Designing a minibinder for an AAA domain-containing protein

The site on this target poses a problem of mixed chemistry: greasy side chains, which favor burial, lie among charged and polar groups, which need water or a suitable partner. A binder has to accommodate both, across helices and their adjoining loops. The target is an AAA domain-containing protein from the Terrabacteria group, possibly a single domain of it, and the binder has 89 residues.

Target sequence: MAEILSFYSVAHSQGKRTLSLGFAELLAMNEHKVLYVELDYKKPSVAISTQITDVTRNAREFFQDTILKRSFDLEPYILTKEILLNSENRDLRRVYAELPDKLDYLTLPMNFQESSFPSLINEGEDNEKEAQEYIDKFLYSLKTSKYTYIILNLPIELHSIFGFEVIANSEQIINVVTPNATRLFENKNAYKFLSSNIAHLEEKWSTILNMTSTELTANEYFQLTSEDAILIPYDPARQQSEFALQLSSVEIRERLEKLAAKLKISFESAIPKKRNGLFGRMG

Starting binder sequence: MSKEKKKAKKILDFLAEQSKDEEIDDLEVNNKQVKATLELVENAGYKIDEELFEDFLKKAYKVQKPELEKLGADYDKWRKSVKEYLKKN

This is the structural model for those sequences.
Amino acid sequence: MAEILSFYSVAHSQGKRTLSLGFAELLAMNEHKVLYVELDYKKPSVAISTQITDVTRNAREFFQDTILKRSFDLEPYILTKEILLNSENRDLRRVYAELPDKLDYLTLPMNFQESSFPSLINEGEDNEKEAQEYIDKFLYSLKTSKYTYIILNLPIELHSIFGFEVIANSEQIINVVTPNATRLFENKNAYKFLSSNIAHLEEKWSTILNMTSTELTANEYFQLTSEDAILIPYDPARQQSEFALQLSSVEIRERLEKLAAKLKISFESAIPKKRNGLFGRMG
Amino acid sequence: MSKEKKKAKKILDFLAEQSKDEEIDDLEVNNKQVKATLELVENAGYKIDEELFEDFLKKAYKVQKPELEKLGADYDKWRKSVKEYLKKN
């Protein structure tokens, strides 16, 4: 069954989207079948969803079918590299050509709002049961798919339908936070809440401390966070790509490889592969 | 200055710099952020004596000056607001 790896942050602007996409790309470049699922509706989808003329291949249409048809069939709504290469935009075709063959996407359309998430009818306790049942079916459809890994880019709101319940049922939680005192404080409070309500959260919780500086040592970051976090350095030369589909930095790639190792994700080094070829691909 | 105190100063200076370019909605929100910074450092095992505290306030004001001036707060007004907040909380 597919393993669900969920990316979470307490706040926007922590680098969660870039790192979740980069991790999905890294795994796919290393021979894993990966589905990247956008659920962070306040971070607009980048070039993928804005350039698709077929309005049916997106998560909004999938959510509608889960409610109206009671169907959790993902396949009609997934974007593959082959489909993306049919774009009429020549500049986008060039970007998509660099994408890993084994990475597929379930994206949010640019006009997606929180109200576009599945509408559950019942209120109160029945609403919680209905939400839980919906999430169980949703995650089951992902776990029984053809993919080895499912990367979920979660909303920051724990009260979202894709918030707490998805975290509770994911195999791994990758928490992304920056070394800002307010964000670190909020992050500790969020962890305390989640760990009080999710058994054994510590066994599946990994932290990326993003945008770090060499002014502090790894031990000093550990003292501030109480976590053995994966450190990703701040790179002022790195600009956020409009196409956010590219793994753009060697340093980010190397640190995401450390994350993969921590999560015990095998890179098939027993098969001789030219990492220079994979290393030169952006995305 | 002791080795531990030098580390505390280094970490306080770093965290103050990380607040650069952050919007500040009002002084109470900022006071909470200052308190969170001090708690984070103390929970990491560092003591913040009066000298480090005052040095931190000077550094934090300098880093946040554009936003604090938008709120009408010079250093003395801001520092008084922080100290009053920390005394009550």

The target's helices contribute Ala181, Leu184, Phe185, Lys188, Glu220, Tyr221, Gln223 and Leu224, and its loops contribute Pro179, Asn180, Glu215 and Leu216. Every structure and binding effect described here is computed, and only experiments could confirm them. Each step makes a replacement in the incumbent, the best design so far, and is judged against it.

1. Gln18, in the binder's first helix, only grazes the target's Pro179 and Asn180. How does Gln18His affect recognition of the target? Result: Predicted recognition suffers, and the starting design remains the incumbent. His18 makes a hydrogen bond through its backbone to Asn180, but the binder's Glu22 loses its own bond to that residue. The binder's Ile11 gains packing, while its Tyr46 stops packing against the target's Gln223 and its Glu17 comes near the like-charged target residue Glu215. The lost contacts and the repulsion probably outweigh the gains.

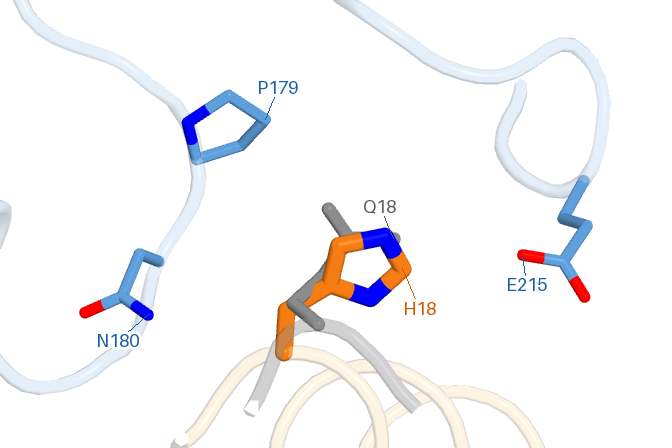
Gln18His near the target's Pro179, Asn180 and Glu215, with the old side chain in gray, the new one in orange and target residues in blue. The close-ups each come from a single predicted structure, whose polar contacts are dashed; some don't hold up in repeat predictions, and the text doesn't count them.

2. Leu40, in the binder's second helix, rests against the target's Ala181, Leu184 and Leu224. Is Leu40Tyr a neutral change for binding? Result: No, it is predicted to be highly detrimental and is dropped. The variant has no reliable bound arrangement from which to read contacts. A plausible explanation is that this nonpolar patch fits leucine closely and cannot accommodate a larger, rigid ring tipped with a hydroxyl.

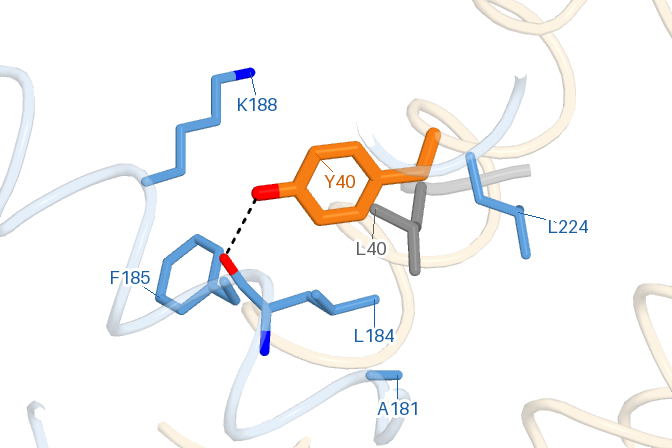
Leu40Tyr with the target's Ala181, Leu184, Phe185, Lys188 and Leu224.

3. Glu22, in a binder loop, forms a hydrogen bond with the target's Asn180. What does Glu22Lys do to the strength of the complex? Result: It weakens the modelled complex, so Glu22 stays. Lys22 finds no lasting contact with the target. A carboxylate can accept a hydrogen bond from asparagine, whereas lysine's ammonium group can only donate, which may explain why it cannot take over the role.

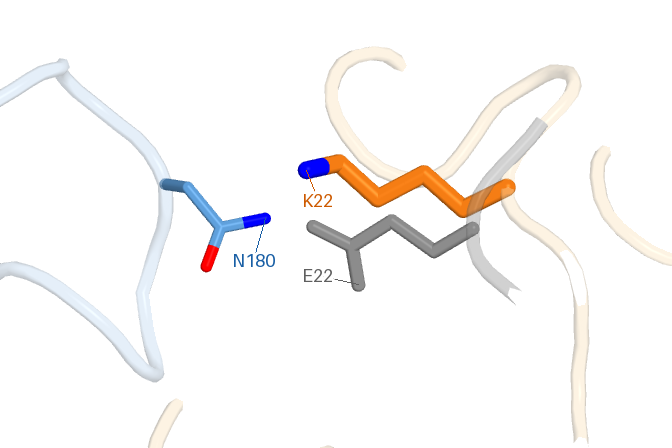
Glu22Lys with the target's Asn180.

4. Leu15, in the binder's first helix, lies against the target's Ala181 and Leu224. Is Leu15Glu likely to make the binder stickier? Result: No, it is predicted to be far less sticky, and the incumbent stands. No trustworthy binding geometry emerges. Keeping the original placement would presumably strip water from a negative charge and press it against hydrocarbon side chains that offer no compensation.

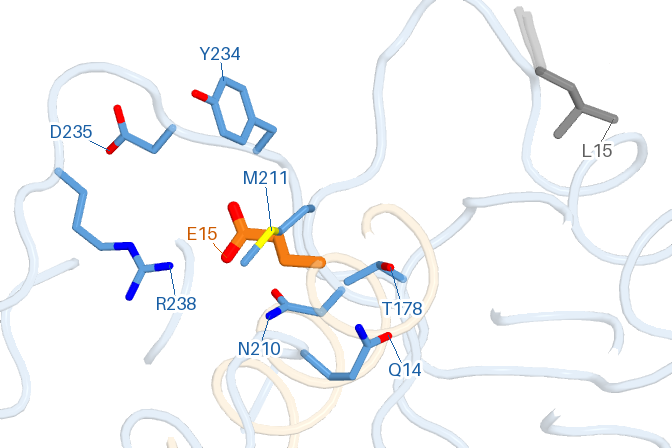
Leu15Glu, with the variant laid onto the earlier design's pose, and target residues including Gln14, Thr178, Asn210, Met211 and Tyr234.

5. Lys62, in the binder's third helix, has no persistent contact with the target. Does Lys62Glu leave a worse binder than the incumbent? Result: No, it is expected to bind about the same, and the replacement is not kept. Glu62 also stays clear of the target. Reversing a charge seems to matter little at this position outside the interface.

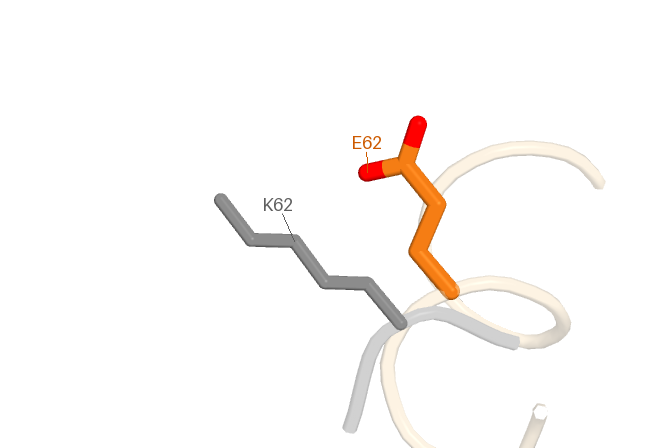
Lys62Glu, with no target residue close enough to be drawn.

6. Asn43, in the binder's second helix, makes no stable contact with the target. What effect does Asn43Asp have on how well the binder recognizes it? Result: Predicted recognition improves, and this variant becomes the incumbent. Asp43 forms a salt bridge with the target's Lys188, although the binder's Tyr46 loses its packing against Gln223. Aspartate is nearly the same shape as asparagine, so the benefit probably comes from adding a complementary charge without extra bulk.

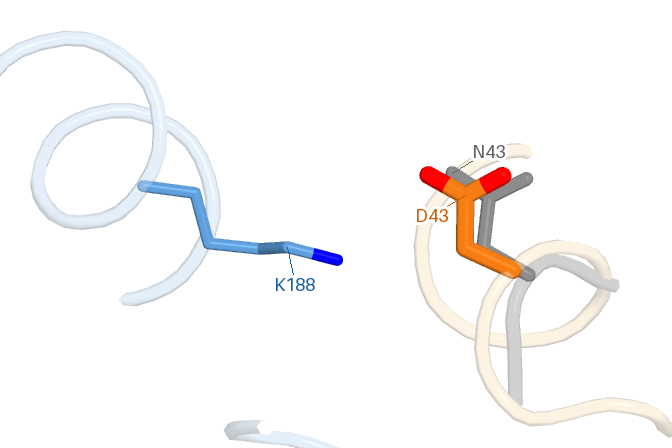
Asn43Asp with the target's Lys188.

7. Lys35, also in the binder's second helix, has no regular partner on the target. Is Lys35Phe neutral as far as binding goes? Result: No, it is predicted to be beneficial, and the new incumbent carries Asn43Asp + Lys35Phe. Phe35 settles against the target's Phe185, and covering one aromatic ring with another is the likely source of the gain. Other contacts shift too. The binder's Ala36 picks up Ala181 as its Thr37 lets go, and its Tyr46 packs against Gln223 again, while its Lys10 and Ala44 shed some packing.

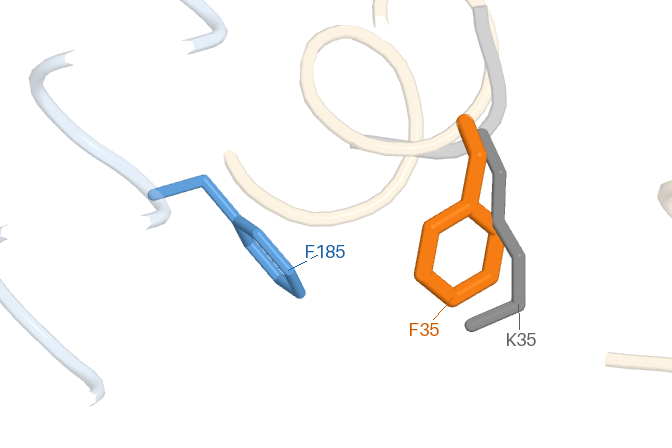
Lys35Phe with the target's Phe185.

8. The binder's Glu39, one helical turn further along, leans on the target's Phe185. What does Glu39Ser do to the strength of the complex? Result: Nothing notable in the prediction, so Glu39 remains. Ser39 still touches Phe185. This suggests that neither the length nor the charge of glutamate is essential to the contact.

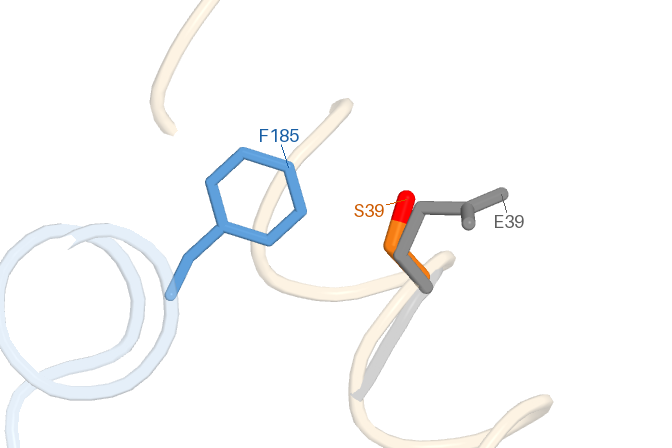
Glu39Ser with the target's Phe185.

9. Phe14, in the binder's first helix, spreads across the target's Pro179, Glu215, Leu216 and Tyr221. Is Phe14Gly likely to make the binder stickier? Result: No, predicted binding is about unchanged, and the incumbent keeps Phe14. Gly14 merely brushes Glu215 and Leu216. The binder's Lys10 and Ile11 gain packing against Glu220, and its Leu15 trades Ala181 for Leu216, while some other packing disappears. That adjustment may compensate, but the contacts do not fully explain why losing a whole ring costs so little.

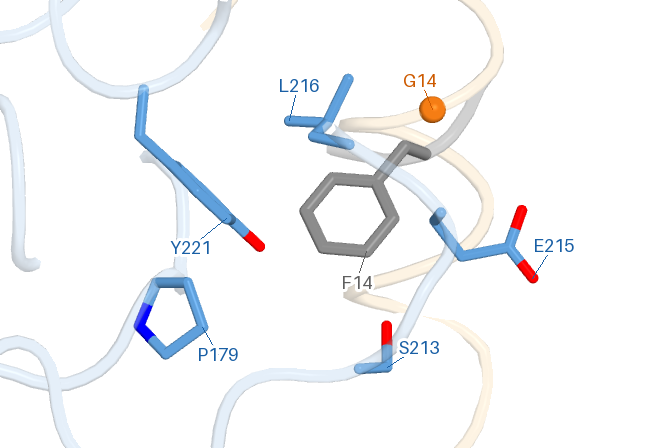
Phe14Gly with the target's Pro179, Ser213, Glu215, Leu216 and Tyr221.

10. Ala44, in the binder's second helix, sits against the target's Gln223. Is the binder worse than the incumbent after Ala44Leu? Result: Yes, it is predicted to bind worse, and Ala44 stays. Leu44 reaches Leu224 as well as Gln223, but the binder's Ile11 loses contact with Leu224. Hydrogen bonds also vanish, from the binder's Lys10 to the backbone of Glu215 and from its Tyr46 to Gln223. The larger side chain seems to nudge the binder out of its preferred seat.

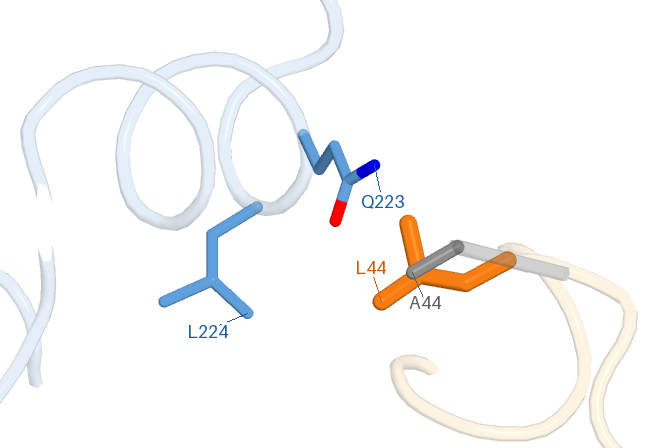
Ala44Leu with the target's Gln223 and Leu224.

11. Lys10, in the binder's first helix, forms a salt bridge with the target's Glu220, donates a hydrogen bond to the backbone of Glu215 and touches Leu216. How does Lys10Phe affect recognition? Result: Recognition suffers in the model, and the incumbent is unchanged. Phe10 lies against Glu215 and Leu216 but cannot make lysine's polar interactions. The binder's Lys7 takes up a salt bridge with Glu220, while its Phe14 slips off Pro179 and Tyr221 and its Leu15 off Ala181. This acidic edge appears better served by a positive hydrogen-bond donor than by a ring.

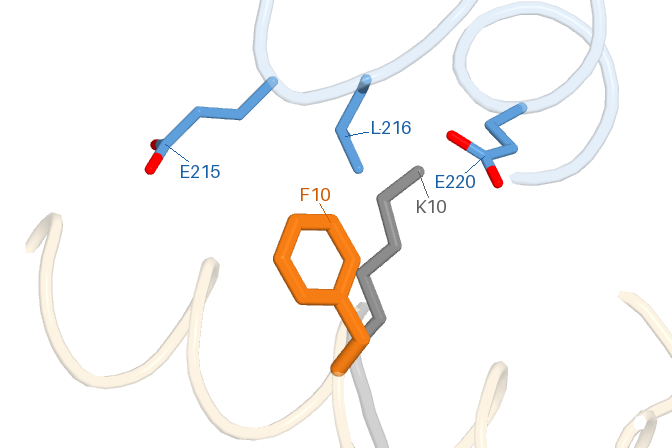
Lys10Phe with the target's Glu215, Leu216 and Glu220.

12. In the incumbent, the binder's Leu40 nestles against the target's Ala181, Leu184 and Lys188. Is Leu40Asp a neutral change? Result: No, it is computed to be severely detrimental and is discarded. No dependable bound structure is obtained. Although Lys188 is nearby, its charge probably cannot repay the cost of burying a carboxylate beside nonpolar residues. Together with the tyrosine variant, this suggests that the position needs both a suitable size and a nonpolar character.

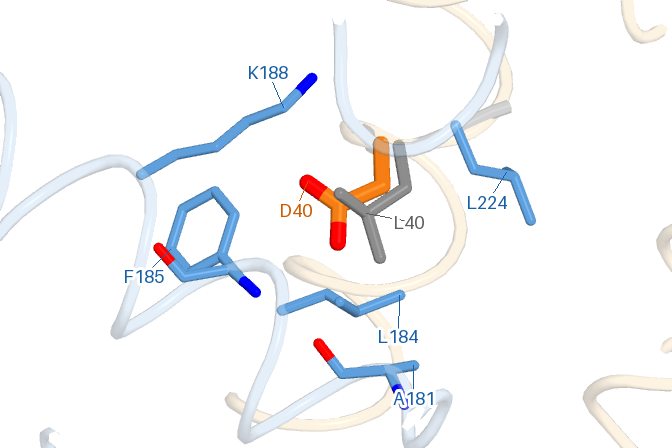
Leu40Asp, with the variant laid onto the earlier design's pose, and the target's Ala181, Leu184, Phe185, Lys188 and Leu224.

13. The binder's Ala44 still has its methyl group beside the target's Gln223. What does Ala44Arg do to the strength of the complex? Result: It is predicted to weaken it, so alanine is retained. Arg44 packs against Gln223 and bonds to its backbone, and the binder's Asp43 pairs with Lys188. As with leucine here, however, the binder's Lys10 loses its hydrogen bond to Glu215 and its Ile11 leaves Leu224. Similar losses from such different side chains point to bulk as the problem.

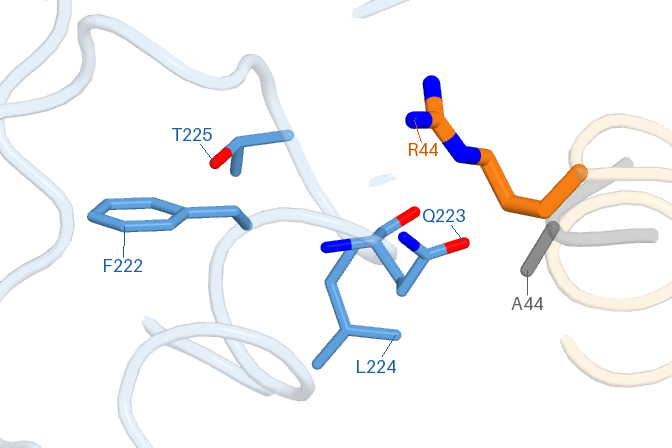
Ala44Arg with the target's Phe222, Gln223, Leu224 and Thr225.

14. Thr37, in the binder's second helix, makes only glancing contact with the target's Ala181. Is Thr37Trp likely to make the binder stickier? Result: No, it is expected to be much less sticky, and the incumbent holds. Trp37 does pack against Ala181, and the binder's Phe14 gains Ser213, but its Leu15 comes away from Leu224. The bulky indole may crowd the nonpolar center, though these modest contact changes do not account for so large a drop.

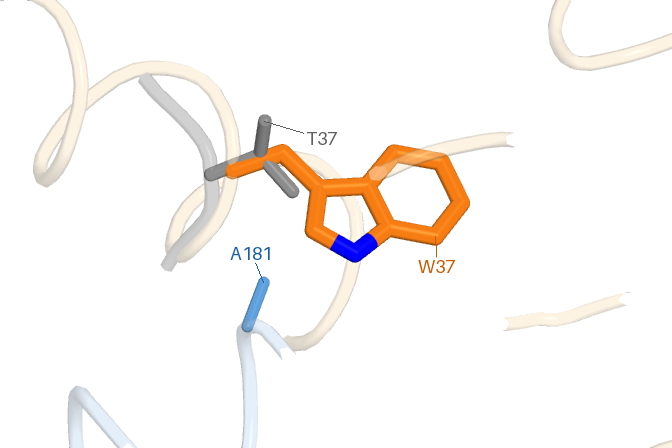
Thr37Trp with the target's Ala181.

The best design overall carries Lys35Phe + Asn43Asp and is predicted to bind far better than the starting design, with a confidently modelled interface. The salt bridge from its Asp43 to the target's Lys188 is not a steady feature of this final model, so the explanation for that gain remains tentative.

Final binder sequence: MSKEKKKAKKILDFLAEQSKDEEIDDLEVNNKQVFATLELVEDAGYKIDEELFEDFLKKAYKVQKPELEKLGADYDKWRKSVKEYLKKN

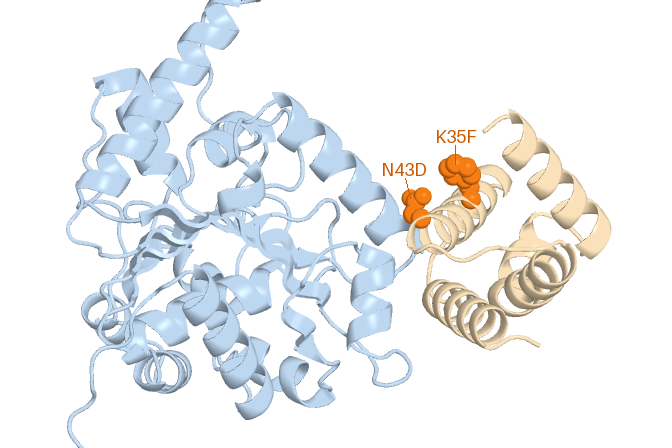
The whole final complex, with the target in pale blue, the binder in pale orange and the side chains that differ from the start as orange spheres.

For this target, the predictions favor a nonpolar center, with the binder's Leu15 and Leu40 covering the target's Ala181, Leu184 and Leu224. Around it they favor an aromatic ring at binder position 35 against Phe185, a positive donor at 10 for Glu215 and Glu220, a hydrogen-bond acceptor at 22 for Asn180, and an acid at 43 near Lys188. Binder positions 14, 39 and 62 tolerate the replacements tried. The predictions argue against acids at binder positions 15 and 40, tyrosine at 40, histidine at 18, and bulky side chains at 37 and 44, where a new local contact comes with losses elsewhere.